# Tuning a nanobody against an Imm59 family immunity protein

The surface in question is a stretch of helices and loop on an Imm59 family immunity protein from Lactococcus sp. It mixes acidic and basic side chains with a few greasy ones, and the binder meant to cover it is a 124-residue nanobody.

Target sequence: MKIKELREYVEDNNPYNELFSILSSSSLTSDQLRLDYKNNQYSVYMTSEKATAEGVQYFDEEPQAVDNFRVRWEAGLRAVKRRQV

Starting nanobody: QVQLVESGGGLVQAGGSLRLSCAASGRTFSDYAFGWFRQAPGKEREFVAAISRSEDYTYYADSVKGRFTISRDNAKNTVYLQMNSLKPEDTAVYYCAARPKKFFSEIPEKYAYWGQGTQVTVSS

A model of the two together, with the target as the first chain:
């Protein structure tokens, strides 16, 4: 899965309109899953309710970063679904 | 345009197995990602399992993970759902759906083509 495909996948799998950013220049917002690229390194993290980066994981290669984001996104969808009972 | 026909449903005892088939006819089967959805009486249609166009990616609802396996056979233009360790709560009409995209979705509205459904009834 490439970055462009990941973005399309996330947009097509966002029934609860959760915030995300994939290689976006947007400012950090609260409770947002992000994939950034800086200094030849990918980073994947969730922002806190105060819009700060927490628990940042770094990857040298795109496939690992994409897979980490996808798995976290899917887990987040299940968590939101459980809260909506 | 593609037409989808499910088969393989029926009555089975709890703990049993069934394999559902979704035969596709019409335009190129290999251009589609596929999903299985189910609907019990009085409930909303829910996502069960999906497979990408290339079959490299599969995704399962938590309620069926480890028990159900989705697969596809491009030579036979058919998608399968192997259902093992069936439970009474698996009782539903099962629908096959197709979308002309590389990846699947768990959202029913993202699928352009739907089968008529096949009934699965699991008795205790």
């Amino acid at each position: 899965m490439k970055i462009k495909e990941l973005r399309e996948y996330v947009e097509d799998n966002n029934p609860y309109n959760e915030l995300f950013s994939i290689l976006s220049s947007s400012s950090l917002t609260s409770d947002q899953l992000r994939l950034d690229y800086k200094n030849n390194q990918y980073s994947v993290y969730m922002t806190s309710e105060k819009a700060t980066a927490e628990g940042v994981q770094y990857f040298d290669e795109e496939p690992q970063a994409v897979d980490n984001f996808r798995v976290r996104w899917e887990a987040g969808l299940r968590a939101v679904k459980r809260r909506q009972v | 345009q593609v037409q989808l026909v499910e088969s393989g449903g029926g009555l089975v005892q709890a703990g049993g197995s069934l394999r559902l088939s979704c035969a596709a006819s019409g335009r190129t089967f290999s251009d589609y990602a596929f999903g299985w959805f189910r609907q019990a009486p009085g409930k909303e249609r829910e996502f069960v399992a999906a497979i990408s166009r290339s079959e490299d990616y599969t995704y399962y609802a938590d309620s069926v993970k480890g028990r159900f396996t989705i697969s596809r056979d491009n030579a036979k233009n058919t998608v399968y759902l192997q259902m093992n360790s069936l439970k009474p709560e698996d009782t539903a009409v099962y629908y096959c759906a197709a979308r002309p995209k590389k990846f699947f979705s768990e959202i029913p509205e993202k699928y352009a083509y739907w089968g008529q459904g096949t009934q699965v009834t699991v008795s205790s």

Every structure and binding effect here is a computer model's informed guess, and none has been measured. Numbering runs sequentially along each chain, without an antibody scheme. Mutations are always in the nanobody, and each design is compared with the baseline, the best design so far.

## 1. Position 59

Problem: The starting nanobody has no reliable pose, so its contacts are unknown. If we mutate Y to D at position 59, in CDR2, should we expect improvement?

Solution: No, expect a decline. Trading an aromatic ring for a small acid leaves the pose unsettled, so no contact explains the loss.

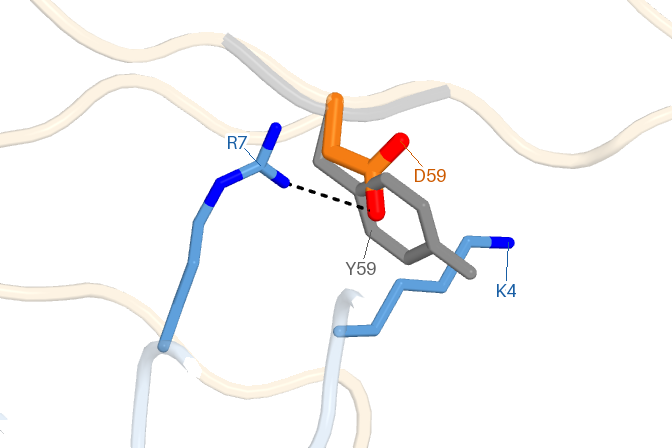
Y to D at position 59 near target K4 and R7, with the old side chain gray, the new one orange and target residues blue. These views use one predicted model apiece and draw its polar contacts as dashes; the text follows the consensus of the predictions, so the two can differ.

## 2. Position 106

Problem: Does binding get better or worse with E to D at position 106, in CDR3?

Solution: Worse, the prediction says. The side chain keeps its charge and loses a carbon, and the placement stays uncertain.

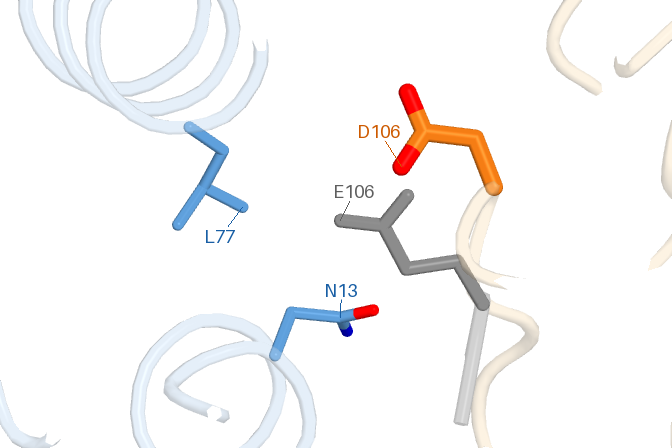
E to D at position 106, with target N13 and L77.

## 3. Position 105

Problem: Claim: S to A at position 105, in CDR3, makes a better binder. Agree or disagree?

Solution: Disagree; it is predicted to bind worse. Alanine lacks serine's hydroxyl, but without a pose we cannot name a lost partner.

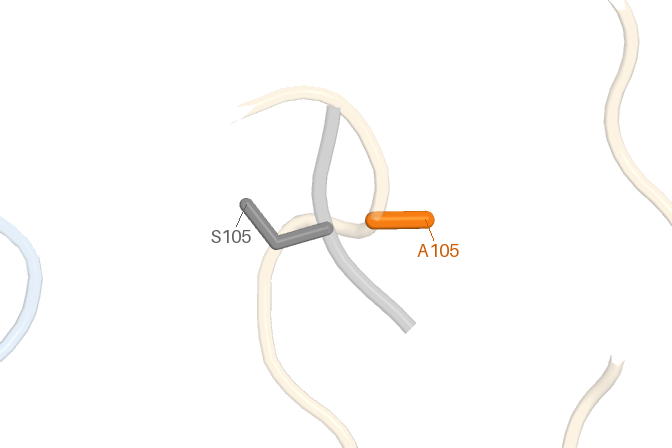
S to A at position 105, with no target residue close enough to draw.

## 4. Position 110

Problem: Is K to R at position 110, in CDR3, predicted to strengthen or weaken binding?

Solution: Neither; predicted binding stays about the same. Both residues are long and positive, which may make them interchangeable here. The pose remains unresolved, and we keep lysine.

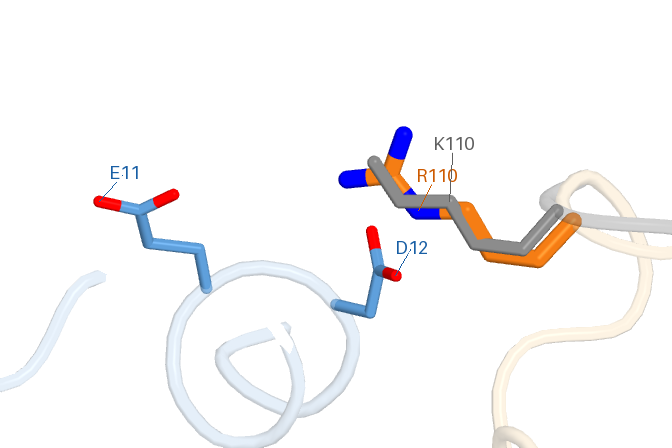
K to R at position 110, with target E11 and D12.

## 5. Positions 31 and 107

Problem: If we introduce D to S at position 31 (CDR1) and I to Q at position 107 (CDR3), should the binder improve?

Solution: No, a decline is expected. A charge and a hydrophobic side chain go together, and no dependable pose emerges, so we cannot blame either alone.

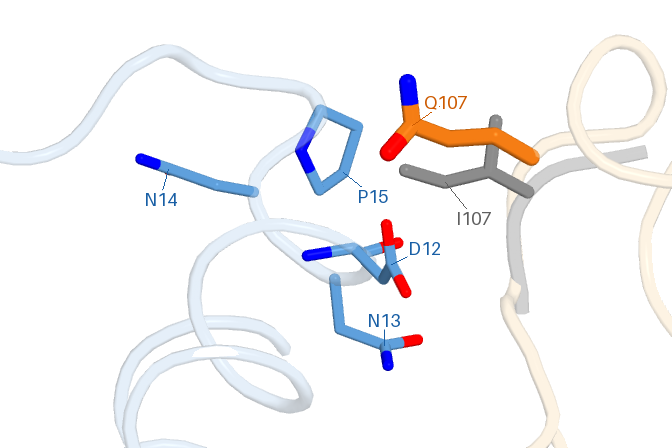
I to Q at position 107, with target D12 through P15.

## 6. Position 107

Problem: What about I to T at position 107 by itself: better or worse?

Solution: Most likely worse, by prediction. Threonine is branched like isoleucine but smaller and more polar. Hydrophobic bulk may matter here, though there is no firm pose to confirm it.

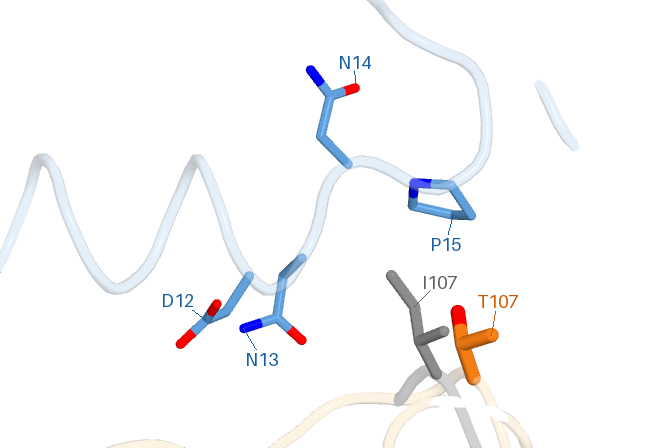
I to T at position 107, with target D12 through P15.

## 7. Position 57

Problem: Claim: Y to R at position 57, in CDR2, beats the baseline. Do you agree?

Solution: Disagree; modelled binding is worse. A positive charge replaces the ring, but the complex is too uncertain to show what it meets.

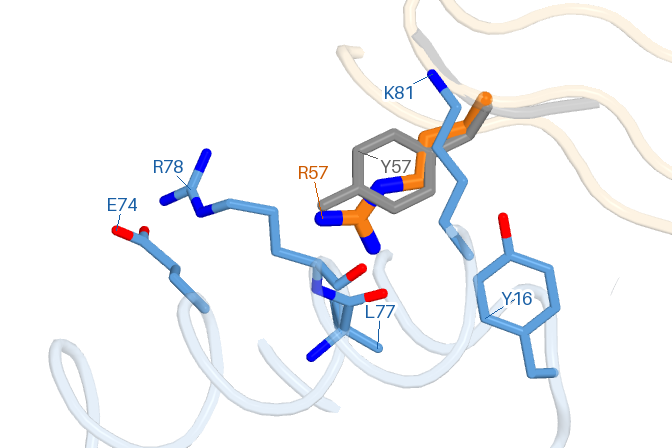
Y to R at position 57, with target Y16, E74, L77, R78 and K81.

## 8. Position 105

Problem: Should S to Y at position 105 strengthen or weaken binding?

Solution: It is predicted to weaken it, again without a trustworthy pose. Both a smaller and a much larger residue fall short, hinting that this spot suits a compact polar side chain.

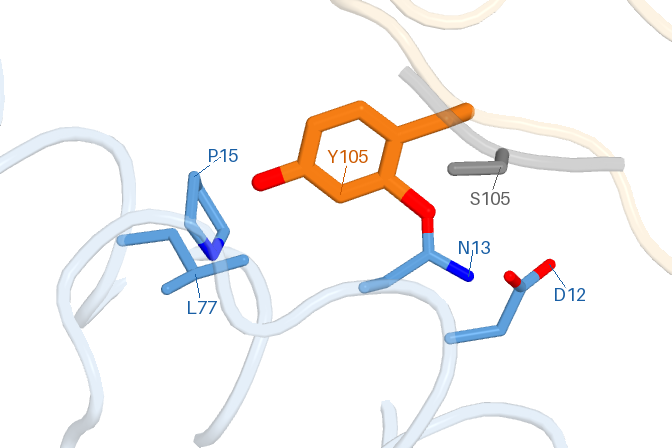
S to Y at position 105, with target D12, N13, P15 and L77.

## 9. Position 103

Problem: If we change F to I at position 103, in CDR3, should we expect a gain?

Solution: No, expect weaker binding. Isoleucine is still hydrophobic, so the ring's size or flatness may count, but the unsettled pose cannot tell us.

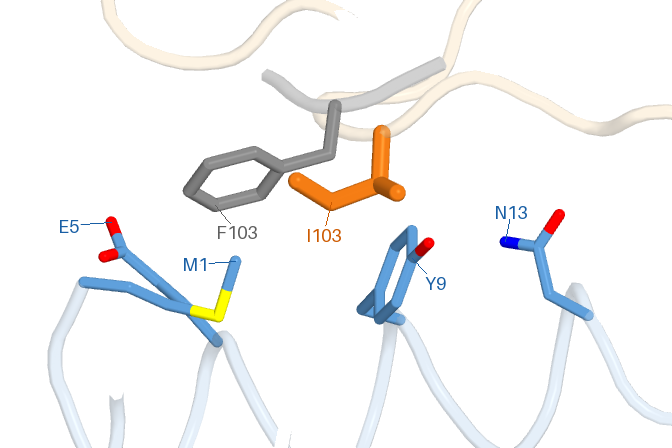
F to I at position 103, with target M1, E5, Y9 and N13.

## 10. Position 99

Problem: Does binding get worse or better with R to F at position 99, in CDR3, where the arginine has no established partner?

Solution: Better, according to the prediction. The nanobody now takes a definite pose, with F99 resting against target D12. That contact explains little, since an acid is no obvious partner for phenylalanine. Perhaps the ring helps shape CDR3. This design becomes the baseline.

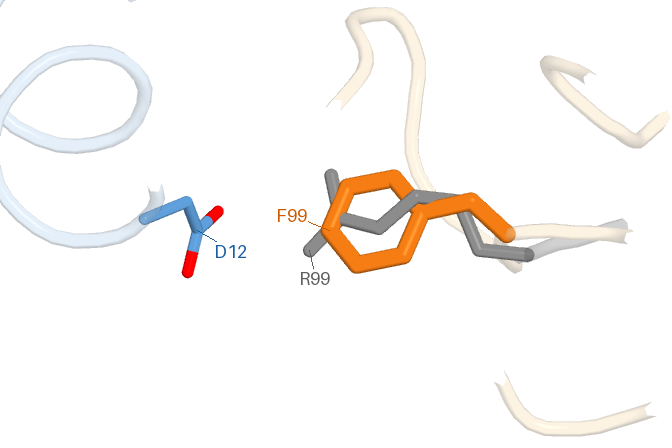
R to F at position 99, with target D12.

## 11. Position 106

Problem: The binder's E106 hydrogen bonds through its backbone to target N13. Claim: E to I at position 106 improves on the baseline. Agree or disagree?

Solution: Agree; it is predicted to bind far better. I106 keeps the backbone bond and adds packing against target P15. Elsewhere, the binder's Y59 settles against target R78, and the backbone of its Y60 hydrogen bonds to that arginine.

Proline's nonpolar ring probably prefers a hydrophobic neighbor, which also fits the poor showing of aspartate here. We carry I106 forward.

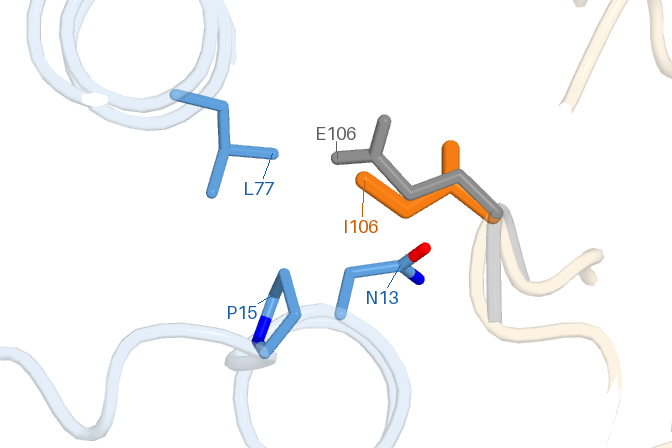
E to I at position 106, with target N13, P15 and L77.

## 12. Positions 59 and 101

Problem: The binder's Y59 lies against target E74 and R78, while K101, in CDR3, packs against target D12 and forms a salt bridge with it. Do Y to T at position 59 and K to H at position 101 together strengthen or weaken binding?

Solution: They are predicted to weaken it greatly, and the pose is no longer reliable. Threonine offers less surface than tyrosine, and histidine is shorter than lysine and mostly uncharged. Either or both could be responsible.

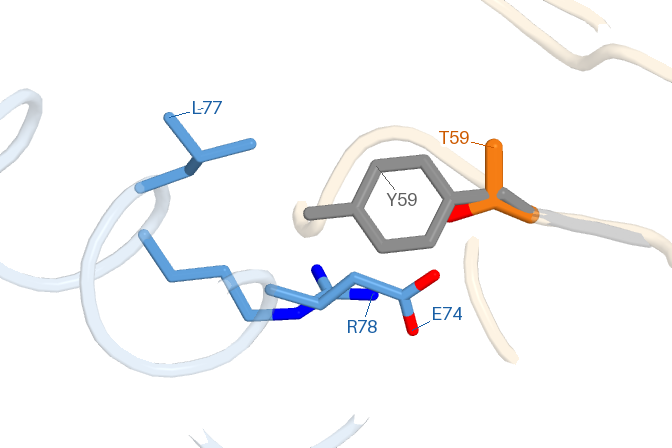
Y to T at position 59, with target E74, L77 and R78.

## 13. Position 31

Problem: The binder's D31 has no consistent contact with the target. If we introduce D to T at position 31, should we expect improvement?

Solution: No, expect no meaningful change. Threonine finds no lasting partner either, so this position probably sits outside the interface. The baseline stays.

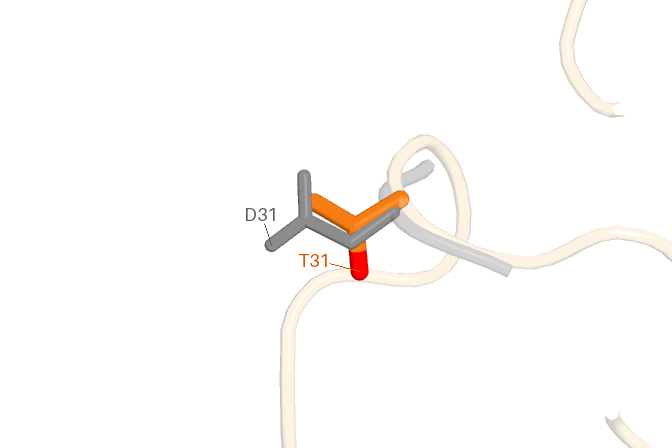
D to T at position 31, with no target residue close enough to draw.

## 14. Position 105

Problem: In the current baseline, S105 nestles against target D12 and hydrogen bonds to its backbone. Is S to A at position 105 better or worse in this setting?

Solution: Much worse, the model predicts. Alanine only grazes target D12 and N13, and the hydrogen bond is gone. Serine probably works by holding a hydroxyl at just the right distance, which the much longer tyrosine would also struggle to do.

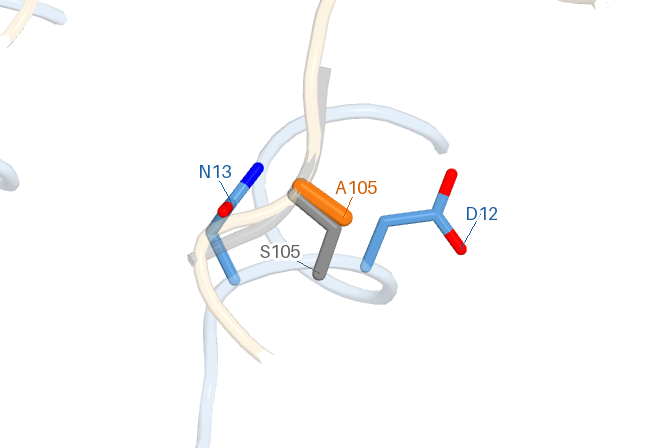
S to A at position 105, with target D12 and N13.

## 15. Positions 59 and 99

Problem: The binder's Y59 touches target E74 and R78, and its F99 touches target D12. Claim: Y to D at position 59 plus F to Q at position 99 gives a better binder. Agree or disagree?

Solution: Disagree; predicted binding is far worse, and the pose becomes uncertain. Two aromatic rings leave the interface at once. Earlier single mutations suggest that both matter, but their shares here cannot be separated.

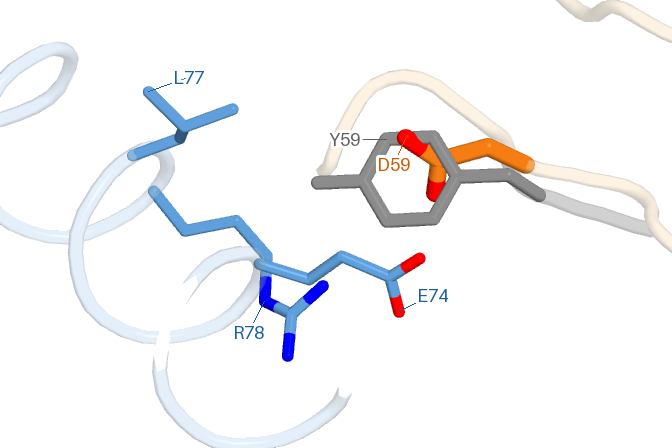
Y to D at position 59, with target E74, L77 and R78.

## 16. Positions 31 and 57

Problem: The binder's D31 has no regular partner, and its Y57 leans on target R70. Do D to T at position 31 and Y to D at position 57 strengthen or weaken binding?

Solution: They are predicted to strengthen it. D57 forms a salt bridge with target R70, and the nearby binder residue Y59 gains a hydrogen bond to target R78. T31 still makes no stable contact and was neutral alone, so the gain probably comes from D57. Charge pairing would also fit the earlier decline with arginine at 57. Both mutations enter the baseline.

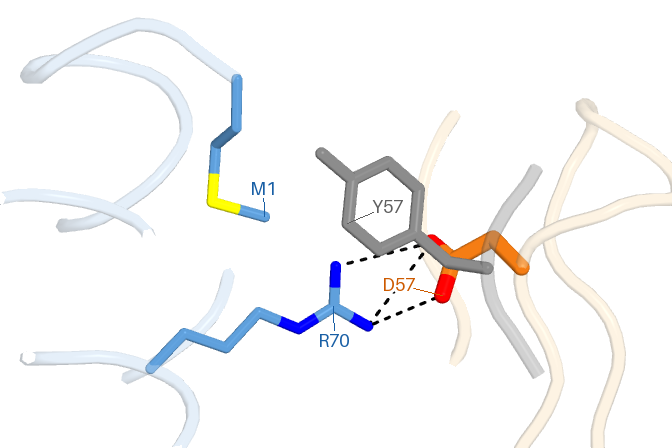
Y to D at position 57, with target M1 and R70.

## 17. Position 57

Problem: The binder's D57 is salt-bridged to target R70. If we swap D to W at position 57, should we expect a better binder?

Solution: No, expect a steep decline. Tryptophan lies against target R70 but cannot form a salt bridge, and the binder's Y59 loses its hydrogen bond to target R78. This site appears to value opposite charge above aromatic surface.

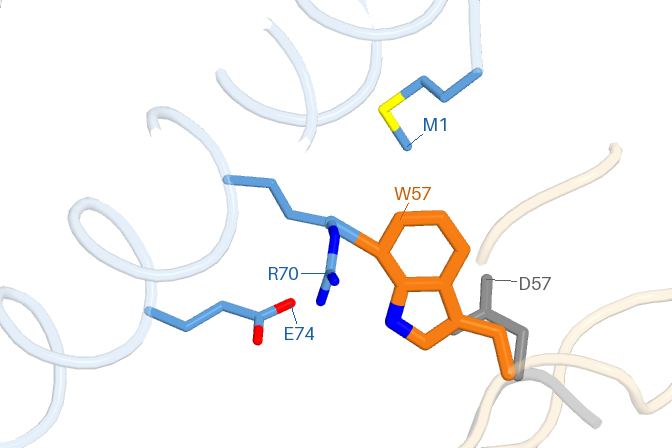
D to W at position 57, with target M1, R70 and E74.

## 18. Positions 59 and 110

Problem: The binder's Y59 packs against target E74 and R78 and hydrogen bonds to the latter, while K110 forms a salt bridge with target D12. Is binding better or worse with Y to M at position 59 and K to H at position 110?

Solution: Far worse, by prediction. M59 retains only the contact with target E74, and H110 touches target D12 without a salt bridge. Each mutation removes a polar interaction, so both plausibly contribute.

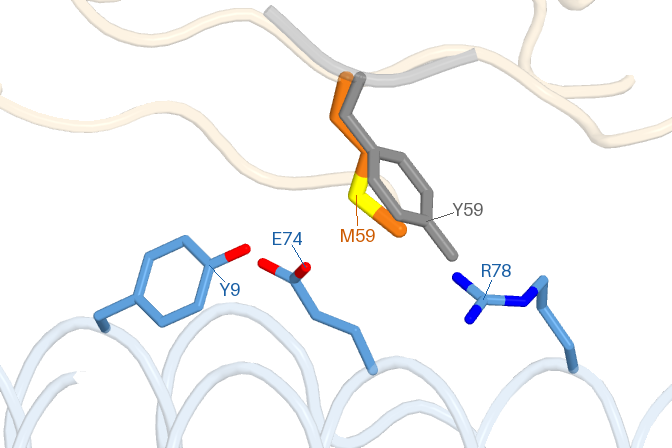
Y to M at position 59, with target Y9, E74 and R78.

## 19. Positions 102 and 107

Problem: In CDR3, K102 forms a salt bridge with target E5, and I107 sits against target N13 and P15. Claim: K to I at position 102 with I to S at position 107 outdoes the baseline. Agree or disagree?

Solution: Disagree; it is predicted to bind far worse, with no dependable pose. Isoleucine cannot pair with an acid, and serine offers a proline little nonpolar surface. Either loss could explain the drop.

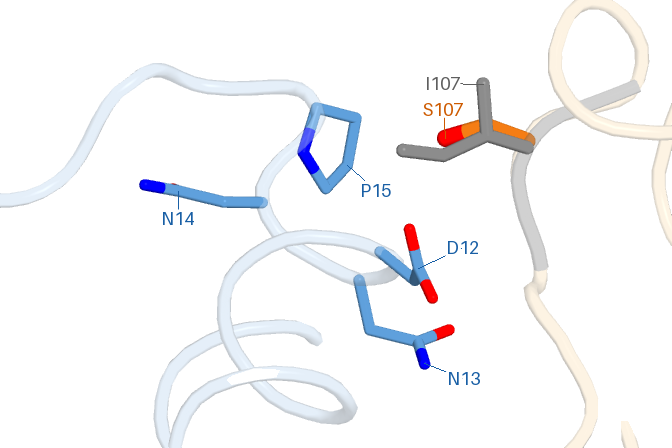
I to S at position 107, with target D12 through P15.

## The best design and what the target wants

Design 16 is the best overall, with a confidently modelled interface and far better predicted binding than the start. It carries D to T at position 31, Y to D at position 57, R to F at position 99 and E to I at position 106.

Final nanobody: QVQLVESGGGLVQAGGSLRLSCAASGRTFSTYAFGWFRQAPGKEREFVAAISRSEDDTYYADSVKGRFTISRDNAKNTVYLQMNSLKPEDTAVYYCAAFPKKFFSIIPEKYAYWGQGTQVTVSS

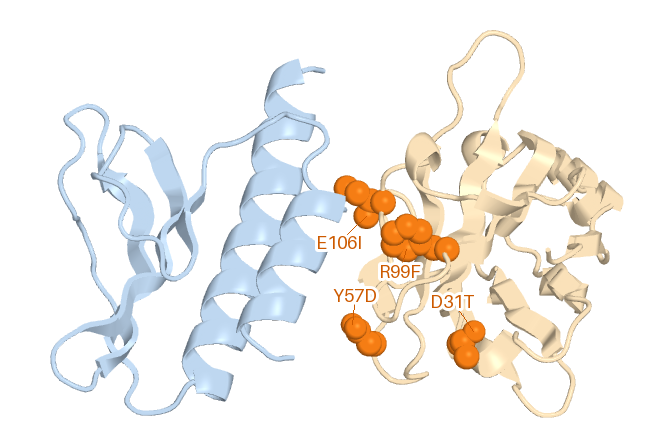
The final complex, with the target pale blue, the binder pale orange and the mutated side chains as orange spheres.

The predictions favor a CDR3 that combines positive charge with hydrophobic packing. Binder K101 and K110 pair with target D12, and K102 with target E5, though these lysines were only stripped of charge in double mutants. F99 and the small hydroxyl-bearing S105 also meet target D12. Binder F103 covers target M1, E5 and Y9, and F104 adds to the packing on Y9. The backbones of F104 and I106 bond to target N13, while I106 and I107 give target P15 nonpolar neighbors.

Against the target's arginines, the predictions favor an acid at binder position 57 for R70 and tyrosine at 59 for E74 and R78. The framework contributes too, although it was never mutated: Y60 bonds to target R78, and D62 pairs with target R78 and R82, while K65 leaves a like charge near R78.

The modelled results argue against arginine or bulky rings at 57, acids at 106, polar residues at 107, replacing the serine at 105, and giving up the rings at 59, 99 or 103. Position 31 appears to matter little.